# Fitting a minibinder to a Streptomyces response regulator

The surface this binder covers combines oily side chains from the target's helices and a strand with charged residues around them. The target is a putative response regulator from Streptomyces, possibly just one domain of it, and the binder has 67 residues in three helices. All structures and binding outcomes here are computational estimates, and none has been measured.

Target sequence: MEATSTGKSRNPVPDPSVTVSVHGPDPLARAGVVRHLDQQPSVELTHRTGTVAVMLAERLDARAGAELRHLVRGGRQRVVLVAGELREAELLTVMEYGVRAVLWQHRTTPRRLLRAVHRAARAERGEPCGVDRRLTDLFPR

Starting binder: MREWDRALRRFLDWAEDNDVPLPFAAVAYFYAKRLAEYFGGSPEEAIEAVKRVILQYLRERARRRRR

Here is the predicted structure of the unmutated complex.
Amino acid sequence: MEATSTGKSRNPVPDPSVTVSVHGPDPLARAGVVRHLDQQPSVELTHRTGTVAVMLAERLDARAGAELRHLVRGGRQRVVLVAGELREAELLTVMEYGVRAVLWQHRTTPRRLLRAVHRAARAERGEPCGVDRRLTDLFPR
Amino acid sequence: MREWDRALRRFLDWAEDNDVPLPFAAVAYFYAKRLAEYFGGSPEEAIEAVKRVILQYLRERARRRRR
């Protein structure tokens, strides 16, 4: 009587985790975010292009802005910005680049970061086309 | 930091906690600033006014989704 259990390893896998890459000029800030995300079973860290890019920047200066522009180029990644500060002119840049969320370095918790990452990763689930158009409908100029 | 920079920080934090998409929150922020400039009110008053509008929208959206 031969063993017949060799096929059981093909059970459906759980839903895939969100792939995340971490960016920014400050290696200590990156290491902190990596440490938080590495503890999350719903996140897979990558050094390559992930679904979500977490970009850390104390200030959105010219160098950080160029890195941000690079990350959004090609439309492949959804970007979450973790900022030390953000002025109004920089908010306009963030909007132009289509950044999905801004979190604050001094207030970011693992929970807030994880929530923002998953929200950025989700495909728009039948939300009305033109979320951007509805922004102007509520608050006319 | 300037009064409006602090208001922006707190408002975006509030928006994230309430699942308000960033583009929506940004438009609302600039609208609040225009309200305060026109009427002479405080950042807090203007921000509270736009928060109220956003919360009303979110409640109506949630009601439609439950149906």

Mutations are always in the binder, and every residue mentioned with a number above 67 belongs to the target. Each mutant is built from and compared with the incumbent, the best design so far.

## The charged rim and the hydrophobic patch

Against the target, the Glu16Arg, Asp19Asn, Phe30Tyr, Val50Ala mutant is predicted to perform far worse than the starting design. No reliable pose emerges. Glu16 and Asp19 normally form salt bridges with target Arg119, so removing both acids and adding a positive charge is a plausible cause. The changes facing Leu91, Leu92 and Phe139 could also contribute.

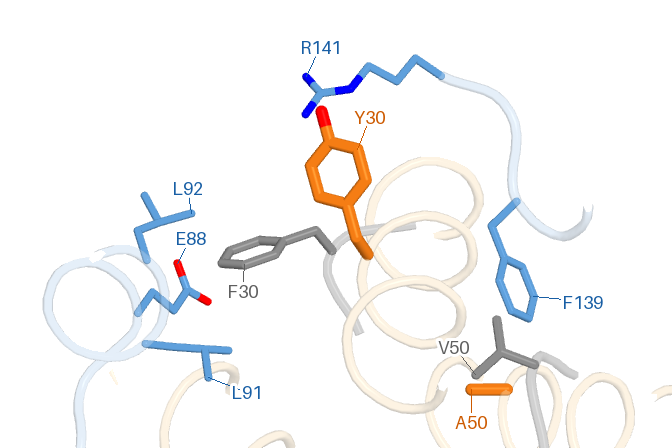
Phe30Tyr and Val50Ala laid onto the earlier pose near Leu91, Leu92 and Phe139, with old side chains gray, new ones orange and target residues blue. Only one of the repeated predictions is pictured each time, with dashes for its possible hydrogen bonds; the text follows the consensus of the predictions, so the two can differ.

When Leu22Trp is introduced, the modelled complex is much weaker. Leu22, on helix 2, nestles against target Val94, Val99, Ala101 and Val102. Tryptophan reaches Leu91 and hydrogen-bonds to the Val99 backbone, but Ala26 loses Leu91 and Phe24 loses Leu138. The large ring probably disturbs how the helix sits.

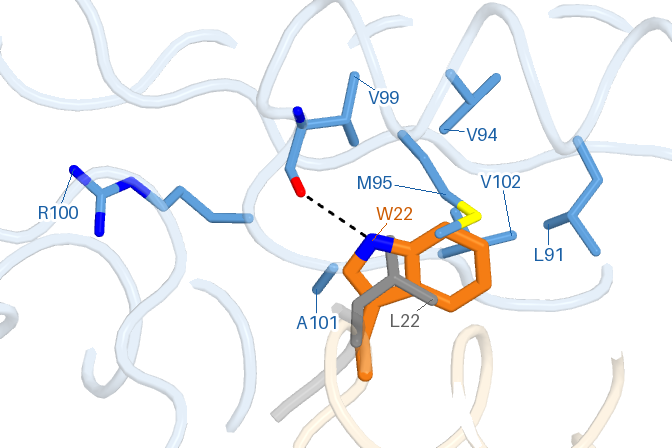
Leu22Trp among target Leu91, Val94, Val99 and Val102.

With Leu12Lys, Asp13Glu and Val27Lys present, the binder's hold is expected to loosen sharply. The model cannot place this mutant with confidence. Lys12 puts a charge where leucine rests on target Trp104, which may be costly, although the other mutations cannot be cleared.

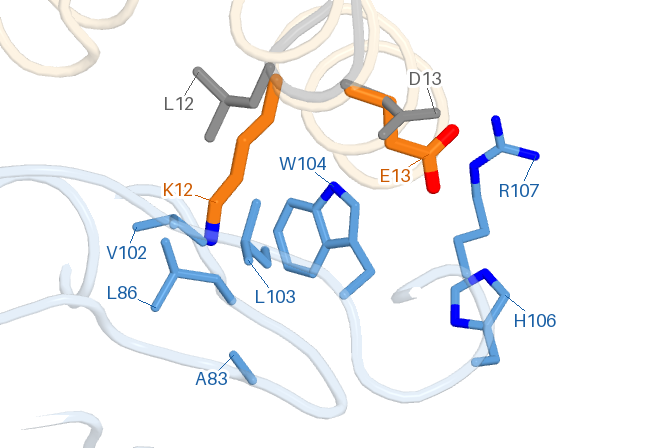
Leu12Lys and Asp13Glu laid onto the earlier pose near Trp104 and Arg107.

As a result of Asp13Trp, Glu16Leu, Ala28Ile and Tyr29Arg, predicted affinity falls steeply. There is no trustworthy pose to inspect, but the mutations remove the groups that pair with target Arg107, Arg112, Arg119 and Glu88. Losing those polar partnerships is a likely burden.

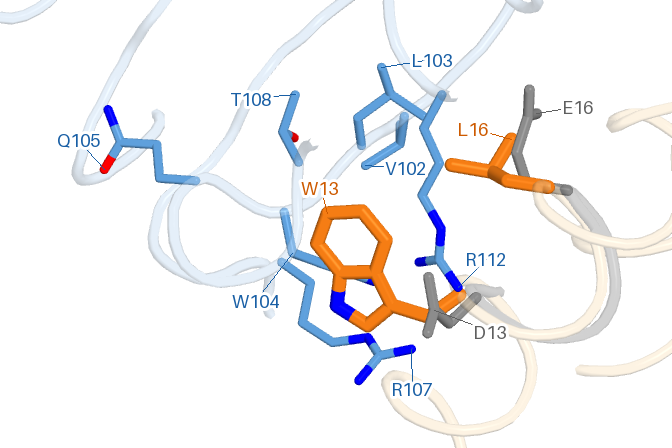
Asp13Trp and Glu16Leu laid onto the earlier pose near Leu103, Trp104, Arg107 and Arg112.

Against the target, the Leu12Val, Asp19Glu, Ile54Val mutant is computed to perform better than the incumbent. On helix 1, Val12 touches target Val102 as well as Trp104. In the following loop, the longer Glu19 keeps the Arg119 salt bridge and also lies against that side chain. Val54, on helix 3, gives up Phe139. The credit cannot be divided, and all three mutations carry forward in the new incumbent.

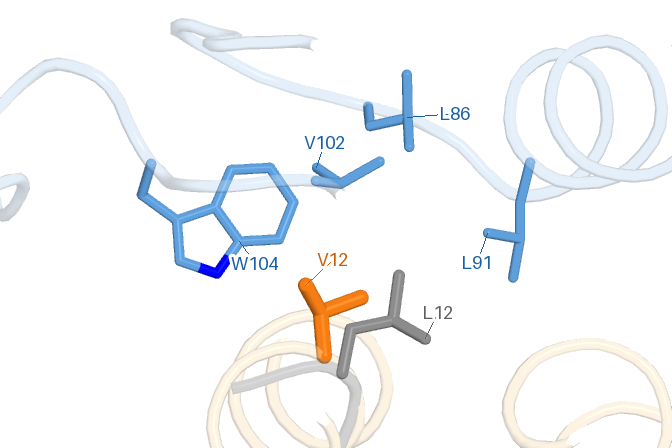
Leu12Val beside target Val102 and Trp104.

## The face of helix 2

Leu22Met makes for a worse binder in the prediction. Methionine keeps Val102 and gains a backbone hydrogen bond with target Arg100, but loses Val94, Val99 and Ala101. Together with the tryptophan result, this suggests that leucine's compact, branched shape matters beyond its oiliness.

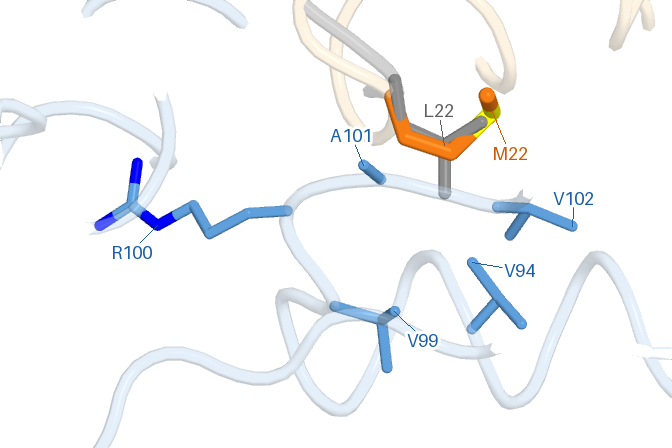
Leu22Met near target Val94, Val99, Ala101 and Val102.

The Phe24Val mutant is predicted to perform on par with the incumbent. The pose shifts, and position 24 trades target Val131 for Leu135. Salt bridges to Arg112 and Arg115 return while other contacts disappear, so gains and losses may cancel. Phe24 stays.

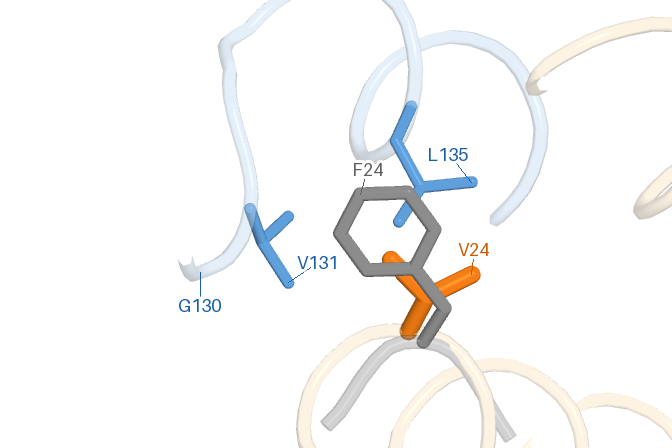
Phe24Val near target Val131 and Leu135.

When Pro23Leu, Tyr31Leu and Val50Tyr are introduced, the computed complex is far weaker. Leu23 reaches target Met95 and Val131, Leu31 keeps Phe139, and Tyr50 meets Phe139 and Pro140. Elsewhere, contacts with Trp104, Leu91 and Arg134 are lost. Local gains need not improve the overall fit, and the contacts single out no culprit.

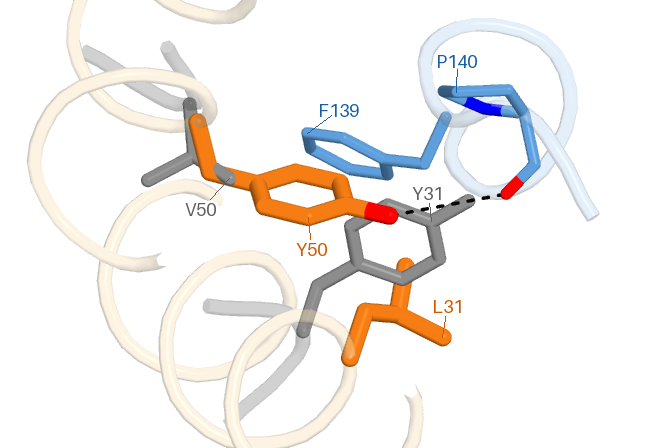
Tyr31Leu and Val50Tyr beside target Phe139 and Pro140.

## The flanking helices and the target's tail

With Leu8Tyr, Asp13Glu and Tyr31Met in place, the predicted hold loosens greatly. No dependable pose results. Leu8 sits among target Arg87, Glu88, Leu91 and Trp104, where tyrosine may be too bulky. Asp13Glu, which lengthens the partner of Arg107, appears in a second poor mutant, but is never tested alone.

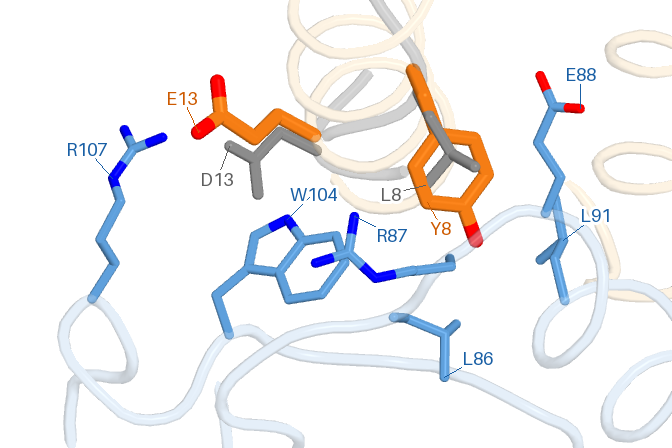
Leu8Tyr and Asp13Glu laid onto the earlier pose near Leu91, Trp104 and Arg107.

After Tyr57Ala, computed affinity holds about steady. Alanine still touches target Arg134 and adds Val131, while binder Ala28 reaches Leu135. The ring on helix 3 seems dispensable, but removing it brings no clear benefit, so Tyr57 remains.

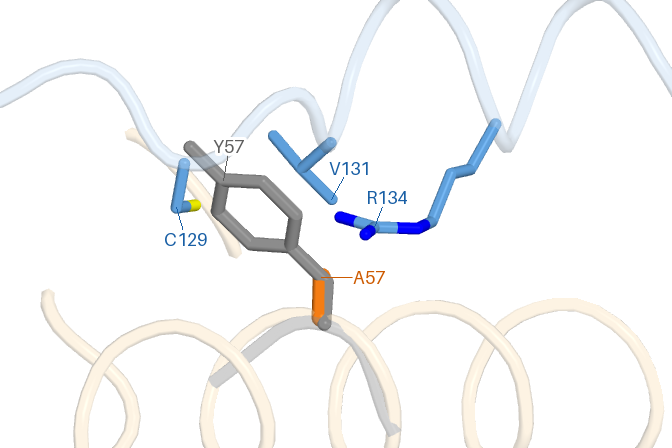
Tyr57Ala near Val131 and Arg134, with the old binder laid onto the new pose.

The Val12Leu, Val20Ile, Phe24Tyr, Ala49Glu mutant is expected to perform far worse than the incumbent. Leu12 keeps valine's partners, Tyr24 gains a hydrogen bond to target Glu127, and positions 20 and 49 make no lasting contact. Binder Leu8 loses Trp104, but the contacts do not explain so large a drop.

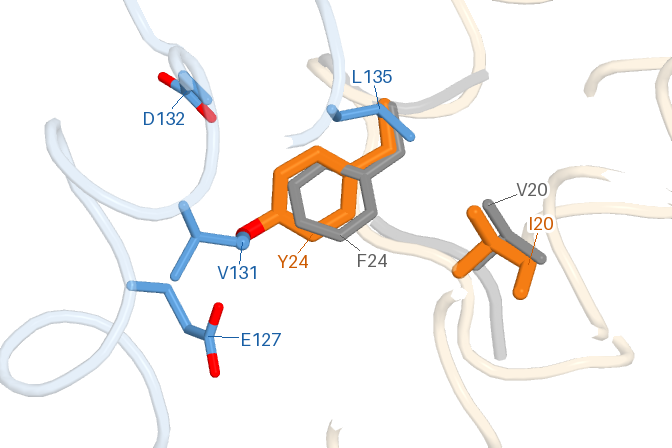
Phe24Tyr and Val20Ile, shown with target Glu127, Val131, Asp132 and Leu135.

Arg9Asn makes for a worse binder in the model. Like arginine, asparagine lies against target Trp104 and keeps the backbone hydrogen bond to it, although neighboring Leu8 slips off that ring. The longer arginine may support this corner better, but the contacts give little evidence.

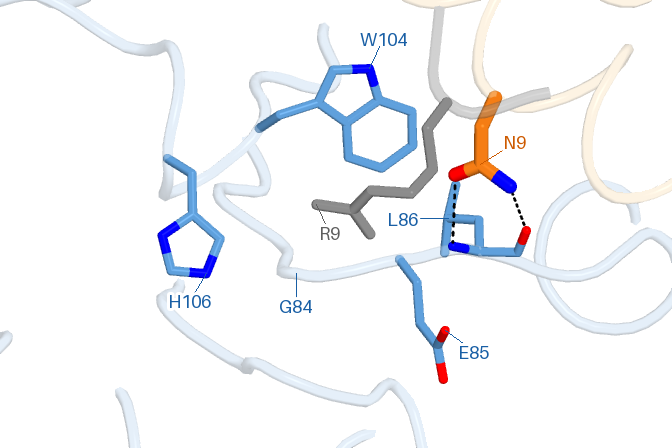
Arg9Asn near target Trp104 and His106.

## Helix 2 and its neighbors

The Leu22Glu, Phe24Gly, Tyr29Thr, Val50Asn mutant is predicted to perform far worse than the incumbent. Its placement is uncertain. Glu22 brings a charge to the target's valine cluster, Gly24 has no side chain to offer Val131, and Thr29 is probably too short to reach Glu88. Any of these could contribute.

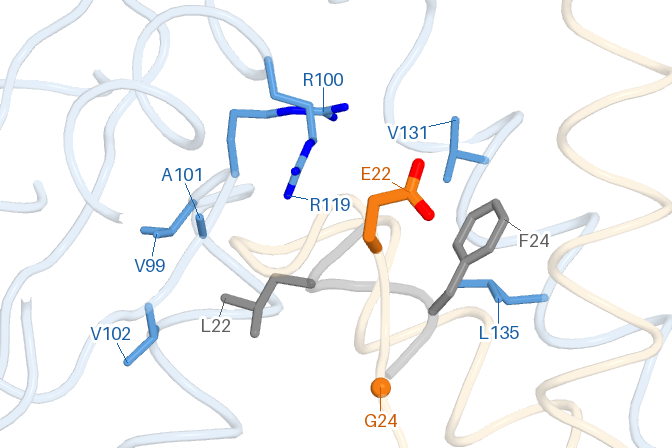
Leu22Glu and Phe24Gly laid onto the earlier pose near Val99, Val102, Val131 and Leu135.

When Leu22Arg, Ala26Gln and Ala28Glu are introduced, the modelled complex is much weaker. Again no convincing pose forms. The valine cluster likely suits a positive charge no better than a negative one, and glutamine may crowd the spot where Ala26 meets target Leu91 and Met95.

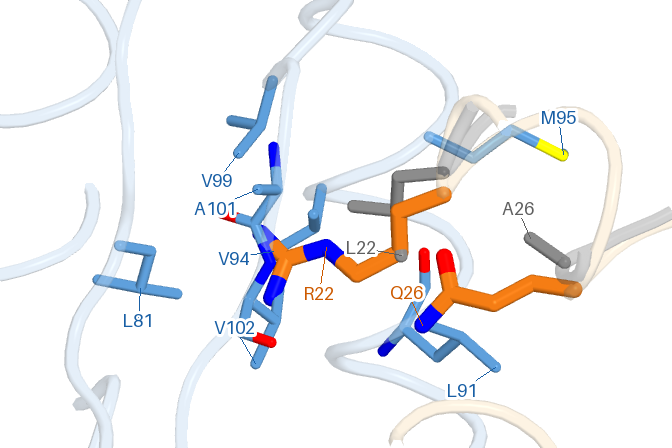
Leu22Arg and Ala26Gln laid onto the earlier pose near Leu91, Val94, Met95 and Val99.

Provided Ala28His, Tyr29Lys and Tyr31Phe are present, the binder's hold is expected to loosen markedly. The model settles on no clear arrangement. Lys29 might seem a natural partner for target Glu88, but it replaces a tyrosine that both hydrogen-bonds there and covers Leu91. Its role cannot be separated from those of the other mutations.

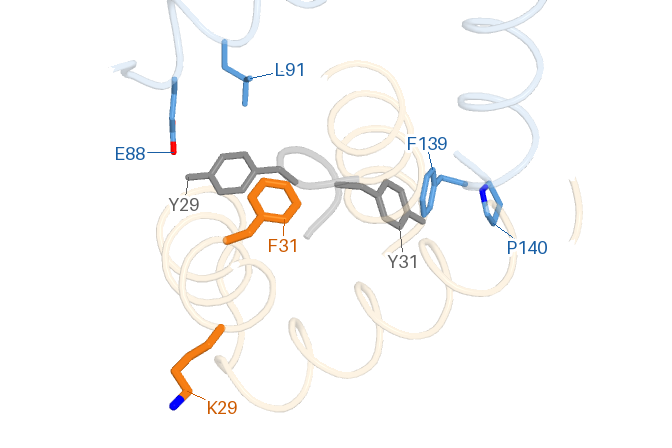
Tyr29Lys and Tyr31Phe laid onto the earlier pose near Glu88, Leu91 and Phe139.

As a result of Tyr31Lys, predicted affinity increases. Tyrosine touches only target Phe139. Lysine keeps that contact, lies along Leu135 and Thr136, hydrogen-bonds to Thr136 and forms a salt bridge with Asp132. Binder Phe24 also gains the stretch from Gly126 to Pro128. Lysine's oily stem and charged tip appear to suit this mixed surface, and the mutant becomes the incumbent.

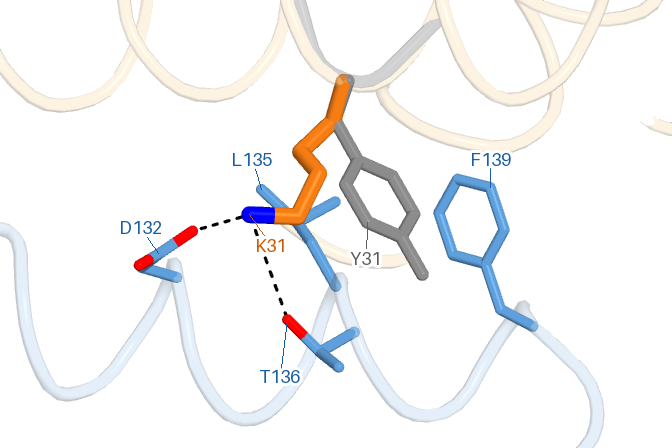
Tyr31Lys with Asp132, Leu135, Thr136 and Phe139, the old binder laid onto the new pose.

The Asp5Glu, Asp17Glu, Phe30Leu, Gln56Glu mutant is computed to perform better than the incumbent. Where Asp5 makes no stable contact, Glu5 reaches target Arg87 and hydrogen-bonds to the Glu88 backbone. Leu30 retains only Leu92, while binder Leu8 gains Leu92 and Met95, perhaps using room freed by the ring. Glu17 loses the Arg112 salt bridge, and Glu56 has no regular partner. The four mutations are kept together, with none individually credited.

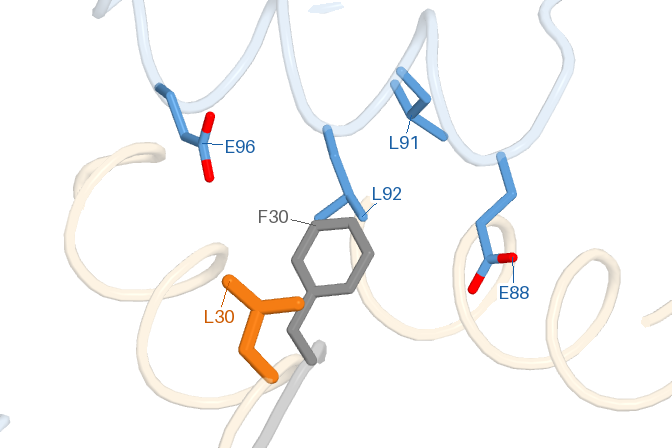
Phe30Leu near target Glu88, Leu91, Leu92 and Glu96.

## The whole interface

This mutant is the best design overall, predicted to bind far better than the start and with a confidently modelled interface. It carries Asp5Glu, Leu12Val, Asp17Glu, Asp19Glu, Phe30Leu, Tyr31Lys, Ile54Val and Gln56Glu.

Final binder: MREWERALRRFVDWAEENEVPLPFAAVAYLKAKRLAEYFGGSPEEAIEAVKRVVLEYLRERARRRRR

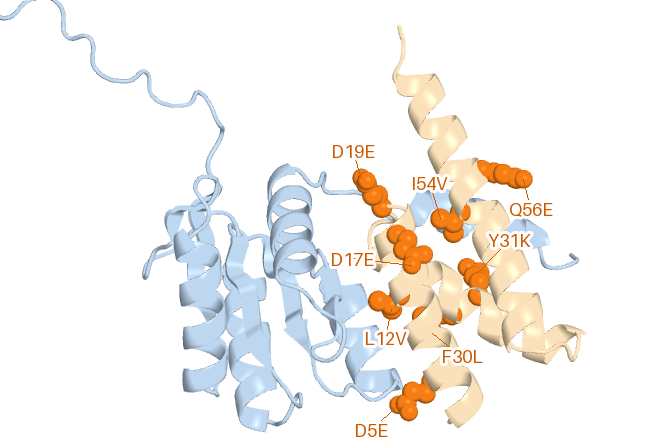
The final complex, with the target pale blue, the binder pale orange and side chains that differ from the start as orange spheres.

The predictions favor compact hydrophobic side chains over target Leu91, Leu92, Met95 and Val99, supplied by binder Leu8, Val12, Leu22, Ala26 and Leu30. Leucine at 22 has the firmest support from single mutations. Around this patch, the favored designs keep Arg9 against Trp104, Asp13 at Arg107, acids at 16 and 19 facing Arg119, and Tyr29 at Glu88. Toward the target's tail, lysine at 31 is favored for reaching Asp132 while covering Leu135 and Phe139. Positions 24 and 57 each tolerate a smaller side chain.

The predictions argue against tryptophan or methionine at 22 and asparagine at 9. Less certainly, since the evidence comes from combined mutations, they discourage placing charges on the hydrophobic patch or removing the acids that meet the target's arginines.